# Designing a minibinder against NusG

The binder covers a largely hydrophobic surface of the transcription antiterminator NusG from Hyphomicrobiales. Aliphatic and aromatic side chains from strands, loops and a helix form the middle of this patch, with arginines and glutamines around the rim.

Target sequence: MQSVNRPSFRNGMTAKQGERWYVVQTLARREAGVLLQLQAQRFRAFLPRMTRTVRHARKLRNAPAAVFPGYLFVTLDLQRERWRSINGTYGAAGLIMGAELPLPVPRGVVETLLDYVDESGMCRFDRDLVEGQSVRVMAGPFANAIGRLVRLDGNGRVRVLLDIMGGEVPANLARSALQAV

Starting 67-residue minibinder: DLEEDMKELAEAIKNGKISEKALRLFLILIALAIFSPDSVDYFRELAKKGDPKEILEELIEEYKKKK

Predicted starting complex, target first:
Amino acid sequence: MQSVNRPSFRNGMTAKQGERWYVVQTLARREAGVLLQLQAQRFRAFLPRMTRTVRHARKLRNAPAAVFPGYLFVTLDLQRERWRSINGTYGAAGLIMGAELPLPVPRGVVETLLDYVDESGMCRFDRDLVEGQSVRVMAGPFANAIGRLVRLDGNGRVRVLLDIMGGEVPANLARSALQAV
Amino acid sequence: DLEEDMKELAEAIKNGKISEKALRLFLILIALAIFSPDSVDYFRELAKKGDPKEILEELIEEYKKKK
């Protein structure tokens, strides 16, 4: 069980030999509908979503949201697939184009995004910090200080040793205030 | 190779064949791949105000430094 971090969702989203990733632009708030339409046409498509905290009636709620509103990804072999049907999909504005052909996403980019996807298919961007890692402070009185993450706890706080003027200064900071270096 | 693909994107931009909105999306995606999710907001704001071609060239140089 420990060796299986990658659910079947991730395994189905690997670009095959001869394929590249491309971007479909959608009309506003049509991302999920376009995803379903592309899947019905048997395209392998990926709509990155994450849980966002939203304010409703002065209460905070968690809801799914597109990581890139108005966009989703599709993997295609342009020489073997009828990719032009994507441009006629209801709710889609079309593939993002270069000159005559769809413009491919640089290799490795969508794969990096897929590494953040959990078993439920939701992107989680908070799991890339580990103990001993170099970090930069992004806000507060220690902004831009470089340090080493000493302990990562489960309640959103971390202990770091900051390199300030050649000394080590211990600090307890919110995980959200740190960036891996 | 990401560096090669970024250079090809830069040539596509020079030829005027990509919309500005699409280019800004690609800049955000590249920044995510090179740096981290926390850097994406910085590049999103930078991409709104700067010349996307110049921003891409900066990303290529930063990637070369990390290699």
């Amino acid at each position: 069980m420990q060796s299986v971090n990658r659910p079947s969702f991730r395994n189905g989203m690997t670009a095959k030999q001869g394929e590249r990733w491309y971007v479909v632009q959608t009309l506003a708030r049509r991302e999920a509908g376009v995803l379903l339409q592309l899947q019905a046409q048997r395209f392998r498509a990926f709509l990155p979503r994450m849980t966002r905290t939203v304010r409703h009636a002065r209460k905070l709620r968690n809801a799914p949201a597109a990581v890139f509103p108005g966009y989703l990804f599709v993997t295609l072999d342009l020489q073997r697939e009828r990719w032009r049907s994507i441009n006629g999909t209801y709710g889609a504005a079309g593939l993002i184009m270069g000159a005559e052909l769809p413009l491919p996403v640089p290799r490795g980019v969508v794969e990096t995004l897929l590494d953040y996807v959990d078993e439920s298919g939701m992107c989680r961007f908070d799991r890339d910090l580990v103990e001993g890692q170099s970090v930069r402070v992004m806000a507060g009185p220690f902004a831009n200080a470089i340090g080493r993450l000493v302990r990562l706890d489960g309640n959103g706080r971390v202990r770091v040793l900051l390199d300030i003027m050649g000394g080590e200064v211990p600090a307890n900071l919110a995980r959200s205030a740190l960036q891996a270096v | 190779d990401l560096e090669e693909d970024m250079k090809e994107l830069a040539e596509a931009i020079k030829n005027g064949k990509i919309s500005e909105k699409a280019l800004r999306l690609f800049l955000i995606l590249i920044a995510l791949a090179i740096f981290s999710p926390d850097s994406v907001d910085y590049f999103r704001e930078l991409a709104k105000k700067g010349d996307p071609k110049e921003i891409l060239e900066e990303l290529i140089e930063e990637y070369k430094k990390k290699k």

All structures here are computed, and every change in binding is a model's assessment of them, not a measurement. Each trial edits the best binder so far, called the reference, and is compared with it.

## Trial 1: E20→K

What does reversing a charge in the binder's second helix do?

Prediction: E20→K is expected to enhance affinity, and it joins the reference. Neither side chain makes a lasting contact with the target, although binder A33 now reaches target T112. The contacts offer no direct explanation; a more suitable overall charge is one possibility.

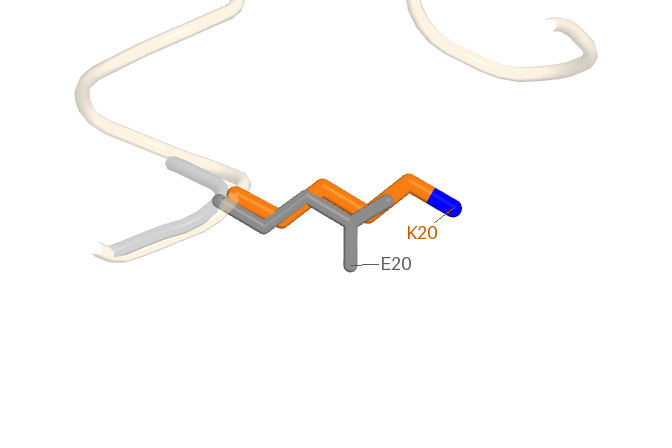
E20→K with the old binder overlaid on the new pose, the old side chain gray and the new orange; target residues, blue in close-ups, are too distant to appear. Throughout, dashed lines are the polar contacts of just the one model drawn; some don't hold up in repeat predictions, and the text doesn't count them.

## Trial 2: L9→P and K21→E

How does the binder respond to proline in helix 1 and glutamate in helix 2?

Prediction: The modelled interface deteriorates sharply. P9 still meets target L103, while E21 grazes only Y71 of the target's Q25 and Y71 pair. The binder shifts and finds some new contacts, but its I18, I30 and A33 lose target L103, P106 and V109, respectively. Proline may distort the helix, though the charge reversal could also contribute.

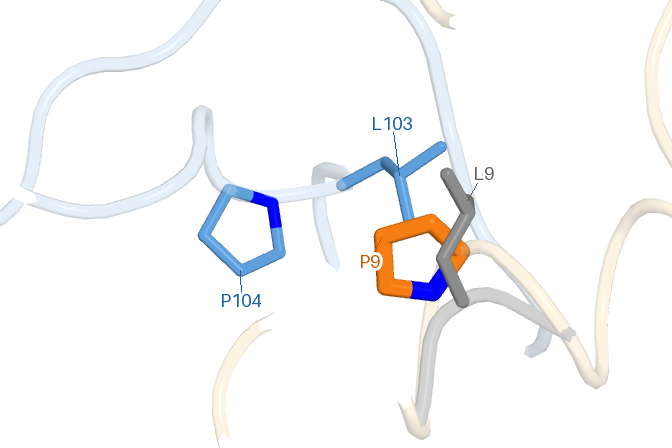
L9→P beside target L103 and P104.

## Trial 3: A33→V

What happens when a small side chain in helix 2 gains a branch?

Prediction: A33→V performs about the same in silico and is not kept. Alanine touches target V109 and T112, whereas valine touches G108 and V109. Binder L32 picks up T112 and binder R44 hydrogen-bonds to the target's V67 backbone, but binder L9 loses target L103. These exchanges appear to cancel.

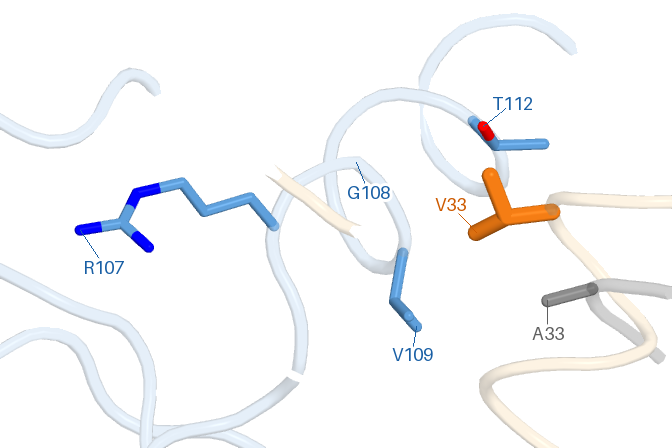
A33→V with target R107, G108, V109 and T112.

## Trial 4: L29→N and S36→Q

What follows from placing amides in helix 2 and the loop after it?

Prediction: The pair is strongly disfavored by the calculation, which finds no reliable binding arrangement. In the reference, L29 nestles among target F68, F73 and V109, while S36 has no persistent partner. Asparagine would bring a polar group into a greasy hollow, a plausible cost that cannot be separated from the effect of Q36.

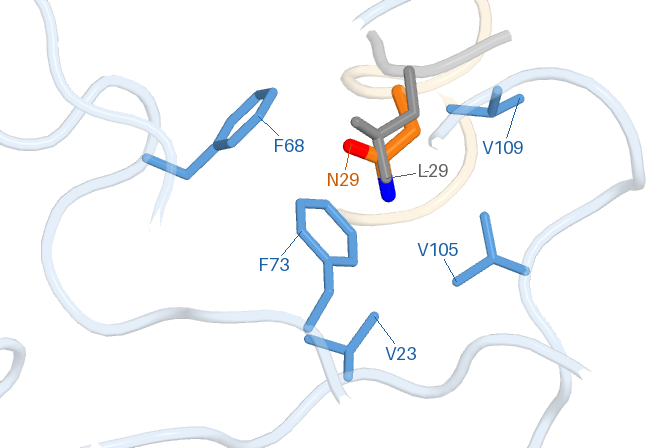
L29→N with target V23, F68, F73, V105 and V109.

## Trial 5: K21→L

How does a hydrophobic replacement for this helix 2 lysine fare?

Prediction: K21→L is expected to reduce affinity greatly. Both side chains only brush target Q25 and Y71, yet the binder moves and its L9 leaves target L103. Such light contacts do not explain so large an effect. Both trials that remove K21 fare badly, suggesting that its charge or flexibility matters.

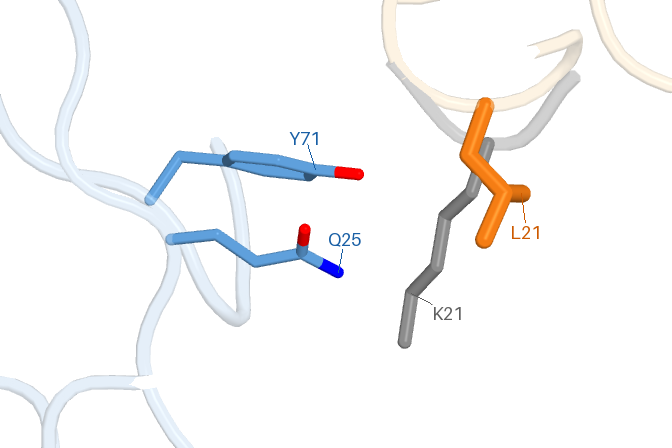
K21→L near target Q25 and Y71.

## Trial 6: A12→T and A22→G

What comes of enlarging an alanine in helix 1 and shrinking one in helix 2?

Prediction: This design underperforms in silico. T12 just reaches target L103, which A12 does not reliably touch. A22 rests against target I96, but glycine leaves only a faint contact. Losing that methyl group may matter, and both replacements are poorer helix formers than alanine.

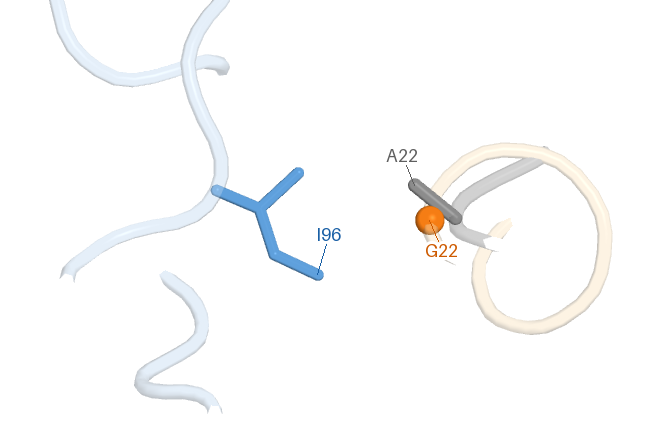
A22→G beside target I96.

## Trial 7: F26→Y and P37→T

What do hydroxyl groups in helices 2 and 3 contribute?

Prediction: The modelled interface deteriorates. Y26 retains phenylalanine's contacts with target V23, I96, L103, V105 and P106, adding P104 and a hydrogen bond to the L103 backbone. T37 stays against target Y116 and F125 and hydrogen-bonds to D128 and the F125 backbone. The added bonds may not repay the cost of stripping water from the hydroxyls, although neither edit is tested alone.

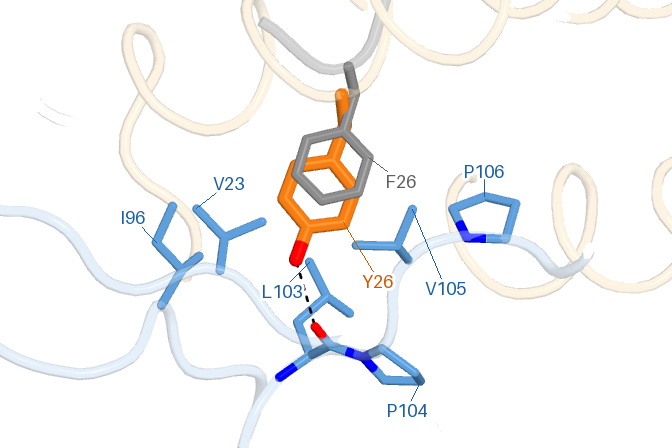
F26→Y among target V23, I96, L103, P104, V105 and P106.

## Trial 8: I18→E and A33→T

How do polar side chains fare in the first loop and helix 2?

Prediction: The calculation disfavors them. I18 lies against target L103, whereas E18 merely skims M97, G98 and L103. T33 likewise trades alanine's contacts with target V109 and T112 for glancing ones with G108, V109 and T112. Since similarly shaped valine is tolerated at 33, polarity at either position is a likelier problem than bulk.

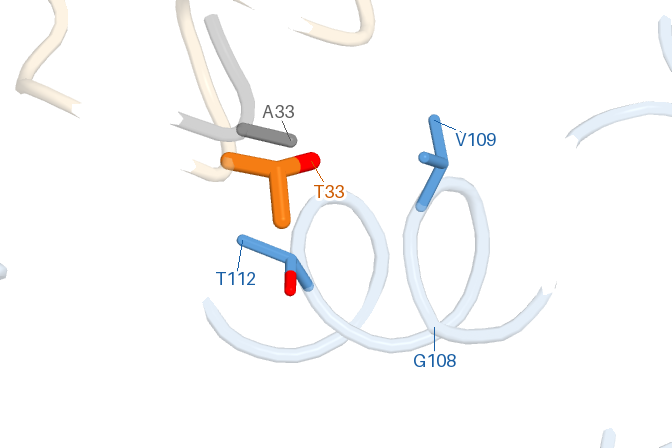
A33→T with target G108, V109 and T112.

## Trial 9: L32→H

What does a polar ring do at this helix 2 position?

Prediction: L32→H is expected to reduce affinity. Histidine keeps leucine's contact with target L113 and adds F125, and binder D38 gains target S176. However, binder L25, F26 and L29 lose target F68, I96 and V109, respectively. The polar ring may suit its oily neighbors poorly and loosen the central contacts.

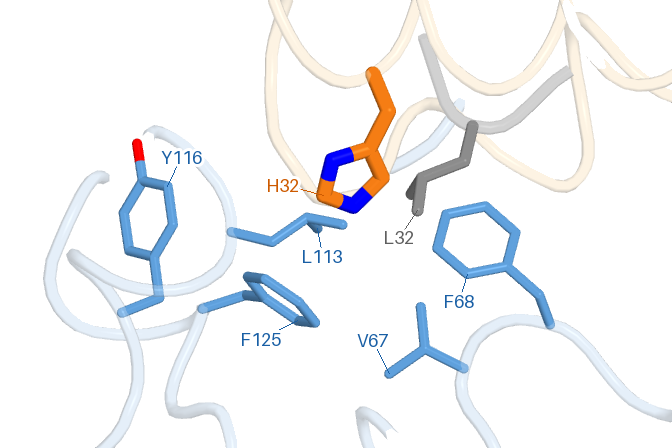
L32→H with target V67, F68, L113, Y116 and F125.

## Trial 10: S36→F

What is the effect of an aromatic residue in the loop after helix 2?

Prediction: S36→F underperforms severely in silico, with no dependable placement on the target. S36 has no steady target partner in the reference, so no lost contact explains this. Glutamine here also belongs to a design that fares badly, suggesting that the turn needs a small residue.

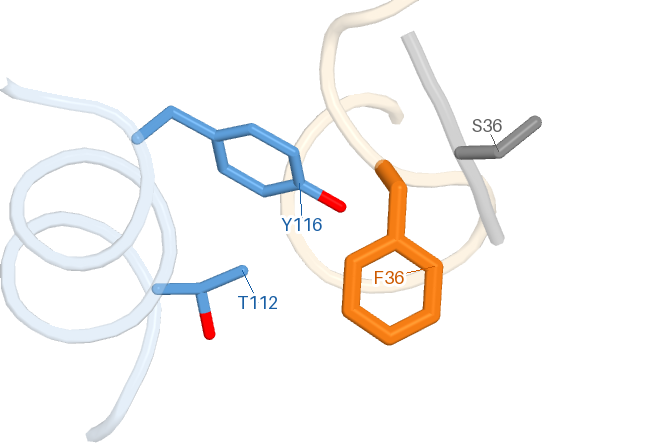
S36→F near target T112 and Y116.

## Trial 11: L2→F and L32→F

What happens when leucines in helices 1 and 2 become phenylalanines?

Prediction: The modelled interface improves, and both edits enter the reference. L2 only grazes target P106, R107 and V109, while F2 settles against P106 and V109. F32 extends leucine's contact with target L113 to T112, Y116 and F125. As the binder shifts, its I28 gains target F68, while its F26 and A33 lose target P106 and T112, respectively. Broad nonpolar rings probably cover this surface better, but the credit cannot be divided between them.

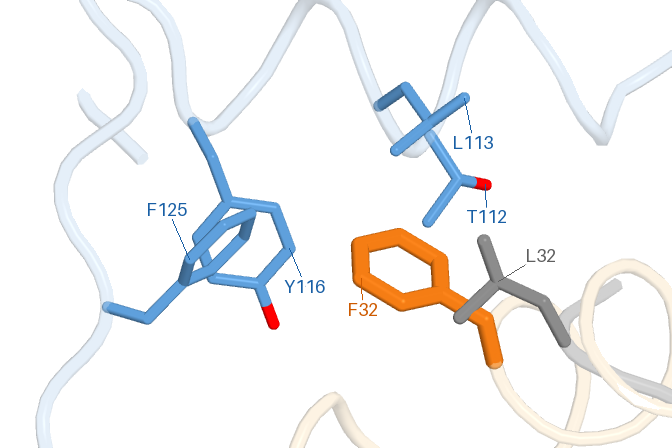
L32→F with target T112, L113, Y116 and F125.

## Trial 12: L25→P and K66→Q

How do proline in helix 2 and glutamine in helix 4 affect the complex?

Prediction: The pair is favored by the calculation and carried forward. L25 touches target V23, F68 and Y71; P25 touches Y71 and I96. Position 66 has no steady target contact either way. The binder repositions and its A22 loses target I96, but its E4 forms a salt bridge with target R107. Binder K17 and S19 also make backbone-to-backbone hydrogen bonds with target A99 and M97, respectively. Proline may help seat the preceding loop, though its effect is not isolated.

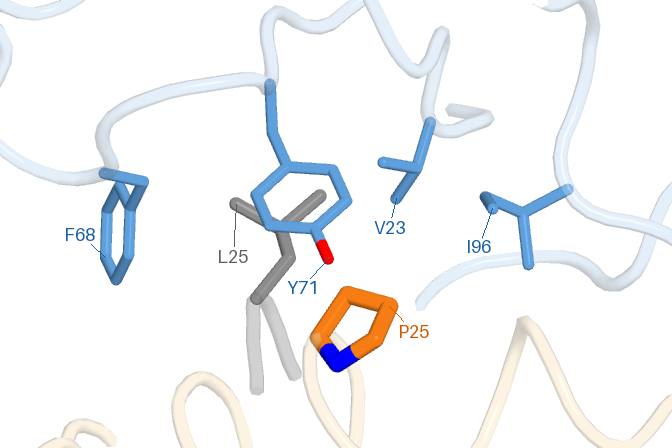
L25→P with target V23, F68, Y71 and I96.

## Trial 13: L29→Q and I34→V

What follows from an amide and a shorter branched residue in helix 2?

Prediction: The edits are expected to reduce affinity substantially. Q29 keeps target F68 and F73 but gives up leucine's contacts with V105 and V109. V34 loses isoleucine's faint touch on target Q179. The binder shifts, breaking the salt bridge and backbone bonds gained in trial 12. Together with trial 4, this suggests that position 29 needs a hydrophobic residue, although both trials include another edit.

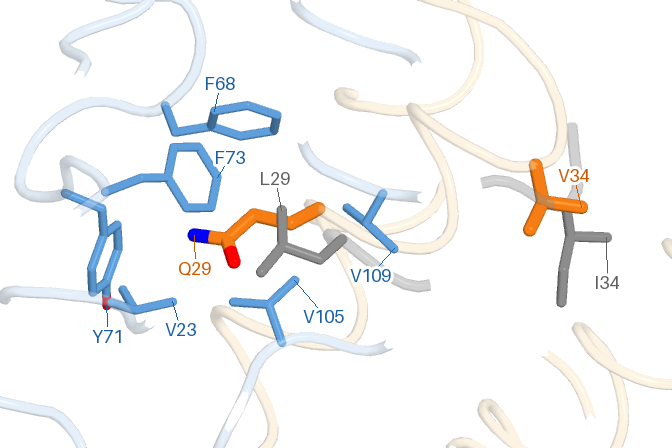
L29→Q, made together with I34→V, shown with target V23, F68, Y71, F73, V105 and V109.

## Trial 14: I30→V and Y42→M

What do smaller hydrophobic residues do in helices 2 and 3?

Prediction: The calculation rates the design about level with the reference, which stays. V30 loses isoleucine's contact with target P106, and M42 loses tyrosine's with A139. Binder F35, D38 and R44 also release target M138, R175 and P69, respectively, while binder K17 lies closer against target A99. The lost contacts apparently contribute little.

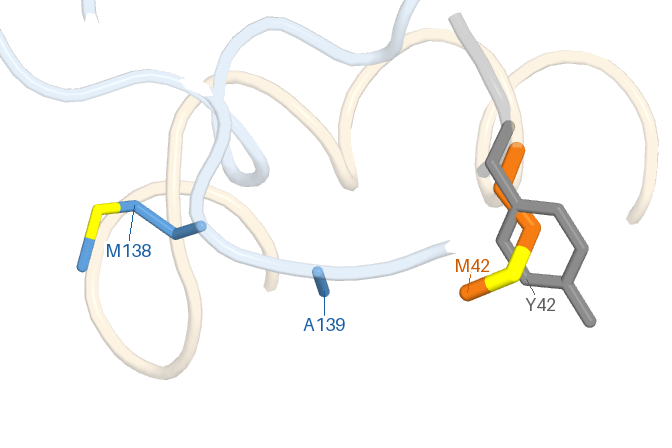
Y42→M near target M138 and A139.

## Trial 15: D1→N and I34→M

What comes of neutralizing the first side chain and placing methionine in helix 2?

Prediction: Expected affinity is essentially unchanged, and neither edit is retained. N1 brushes target R107 just as aspartate does, and position 34 swaps a light touch on target Q179 for one on P141. The binder shifts, bringing its K17 against target A99. Both edited positions seem peripheral.

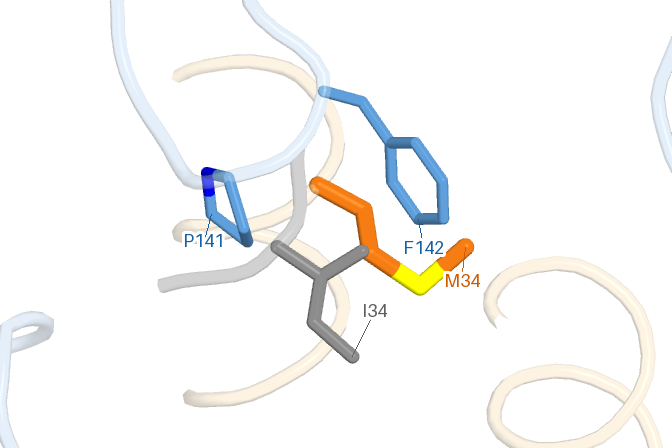
I34→M near target P141 and F142.

## Trial 16: D5→E and F32→Y

How do two conservative edits, in helices 1 and 2, fare together?

Prediction: They are heavily disfavored by the calculation, leaving the binder's position uncertain. In the reference, D5 forms salt bridges with target R20 and R107 and hydrogen-bonds to the R107 backbone. F32 lies against target V109, T112, L113 and Y116. A longer acid might upset the first arrangement, or a hydroxyl the second; either edit could be responsible.

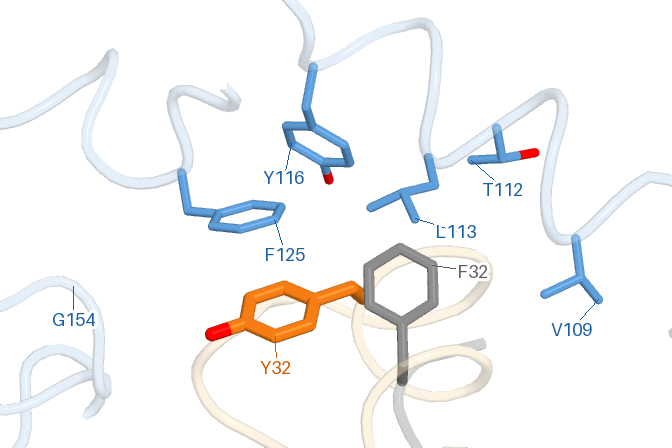
F32→Y with target V109, T112, L113, Y116, F125 and G154.

## The resulting design

The best design is the one from trial 12, carrying L2→F, E20→K, L25→P, L32→F and K66→Q. It far outperforms the starting binder in silico, and its interface is predicted with confidence.

Final sequence: DFEEDMKELAEAIKNGKISKKALRPFLILIAFAIFSPDSVDYFRELAKKGDPKEILEELIEEYKKQK

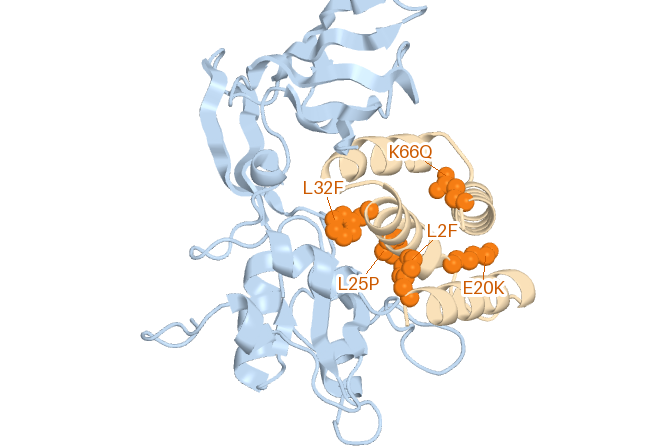
The whole final complex, with the target pale blue, the binder pale orange and side chains that differ from the start as orange spheres.

## What this target wants

The predictions favor a nonpolar face on the binder's second helix: F26 against target V23, I96 and L103 through P106; L29 against F68, F73, V105 and V109; and F32 against V109, T112, L113 and Y116. Binder F2, L9, I18, P25 and P37 extend this hydrophobic cover.

At the rim, the favored design pairs binder D5 with target R20 and R107, and binder E4 with R107, while its first loop hydrogen-bonds to the target backbone from M97 to A99. The calculation also prefers lysine at binder positions 20 and 21, for reasons the contacts leave open, and small serine at 36. Positions 1, 30, 34 and 42 tolerate the edits in trials 14 and 15, and 33 accepts alanine or valine.

The predictions argue against bulk at 36, leucine at 21 and histidine at 32. With less certainty, because those edits come in pairs, they discourage polar replacements at 18, 26, 29, 33 and 37, proline at 9, glycine at 22, glutamate at 5 and tyrosine at 32.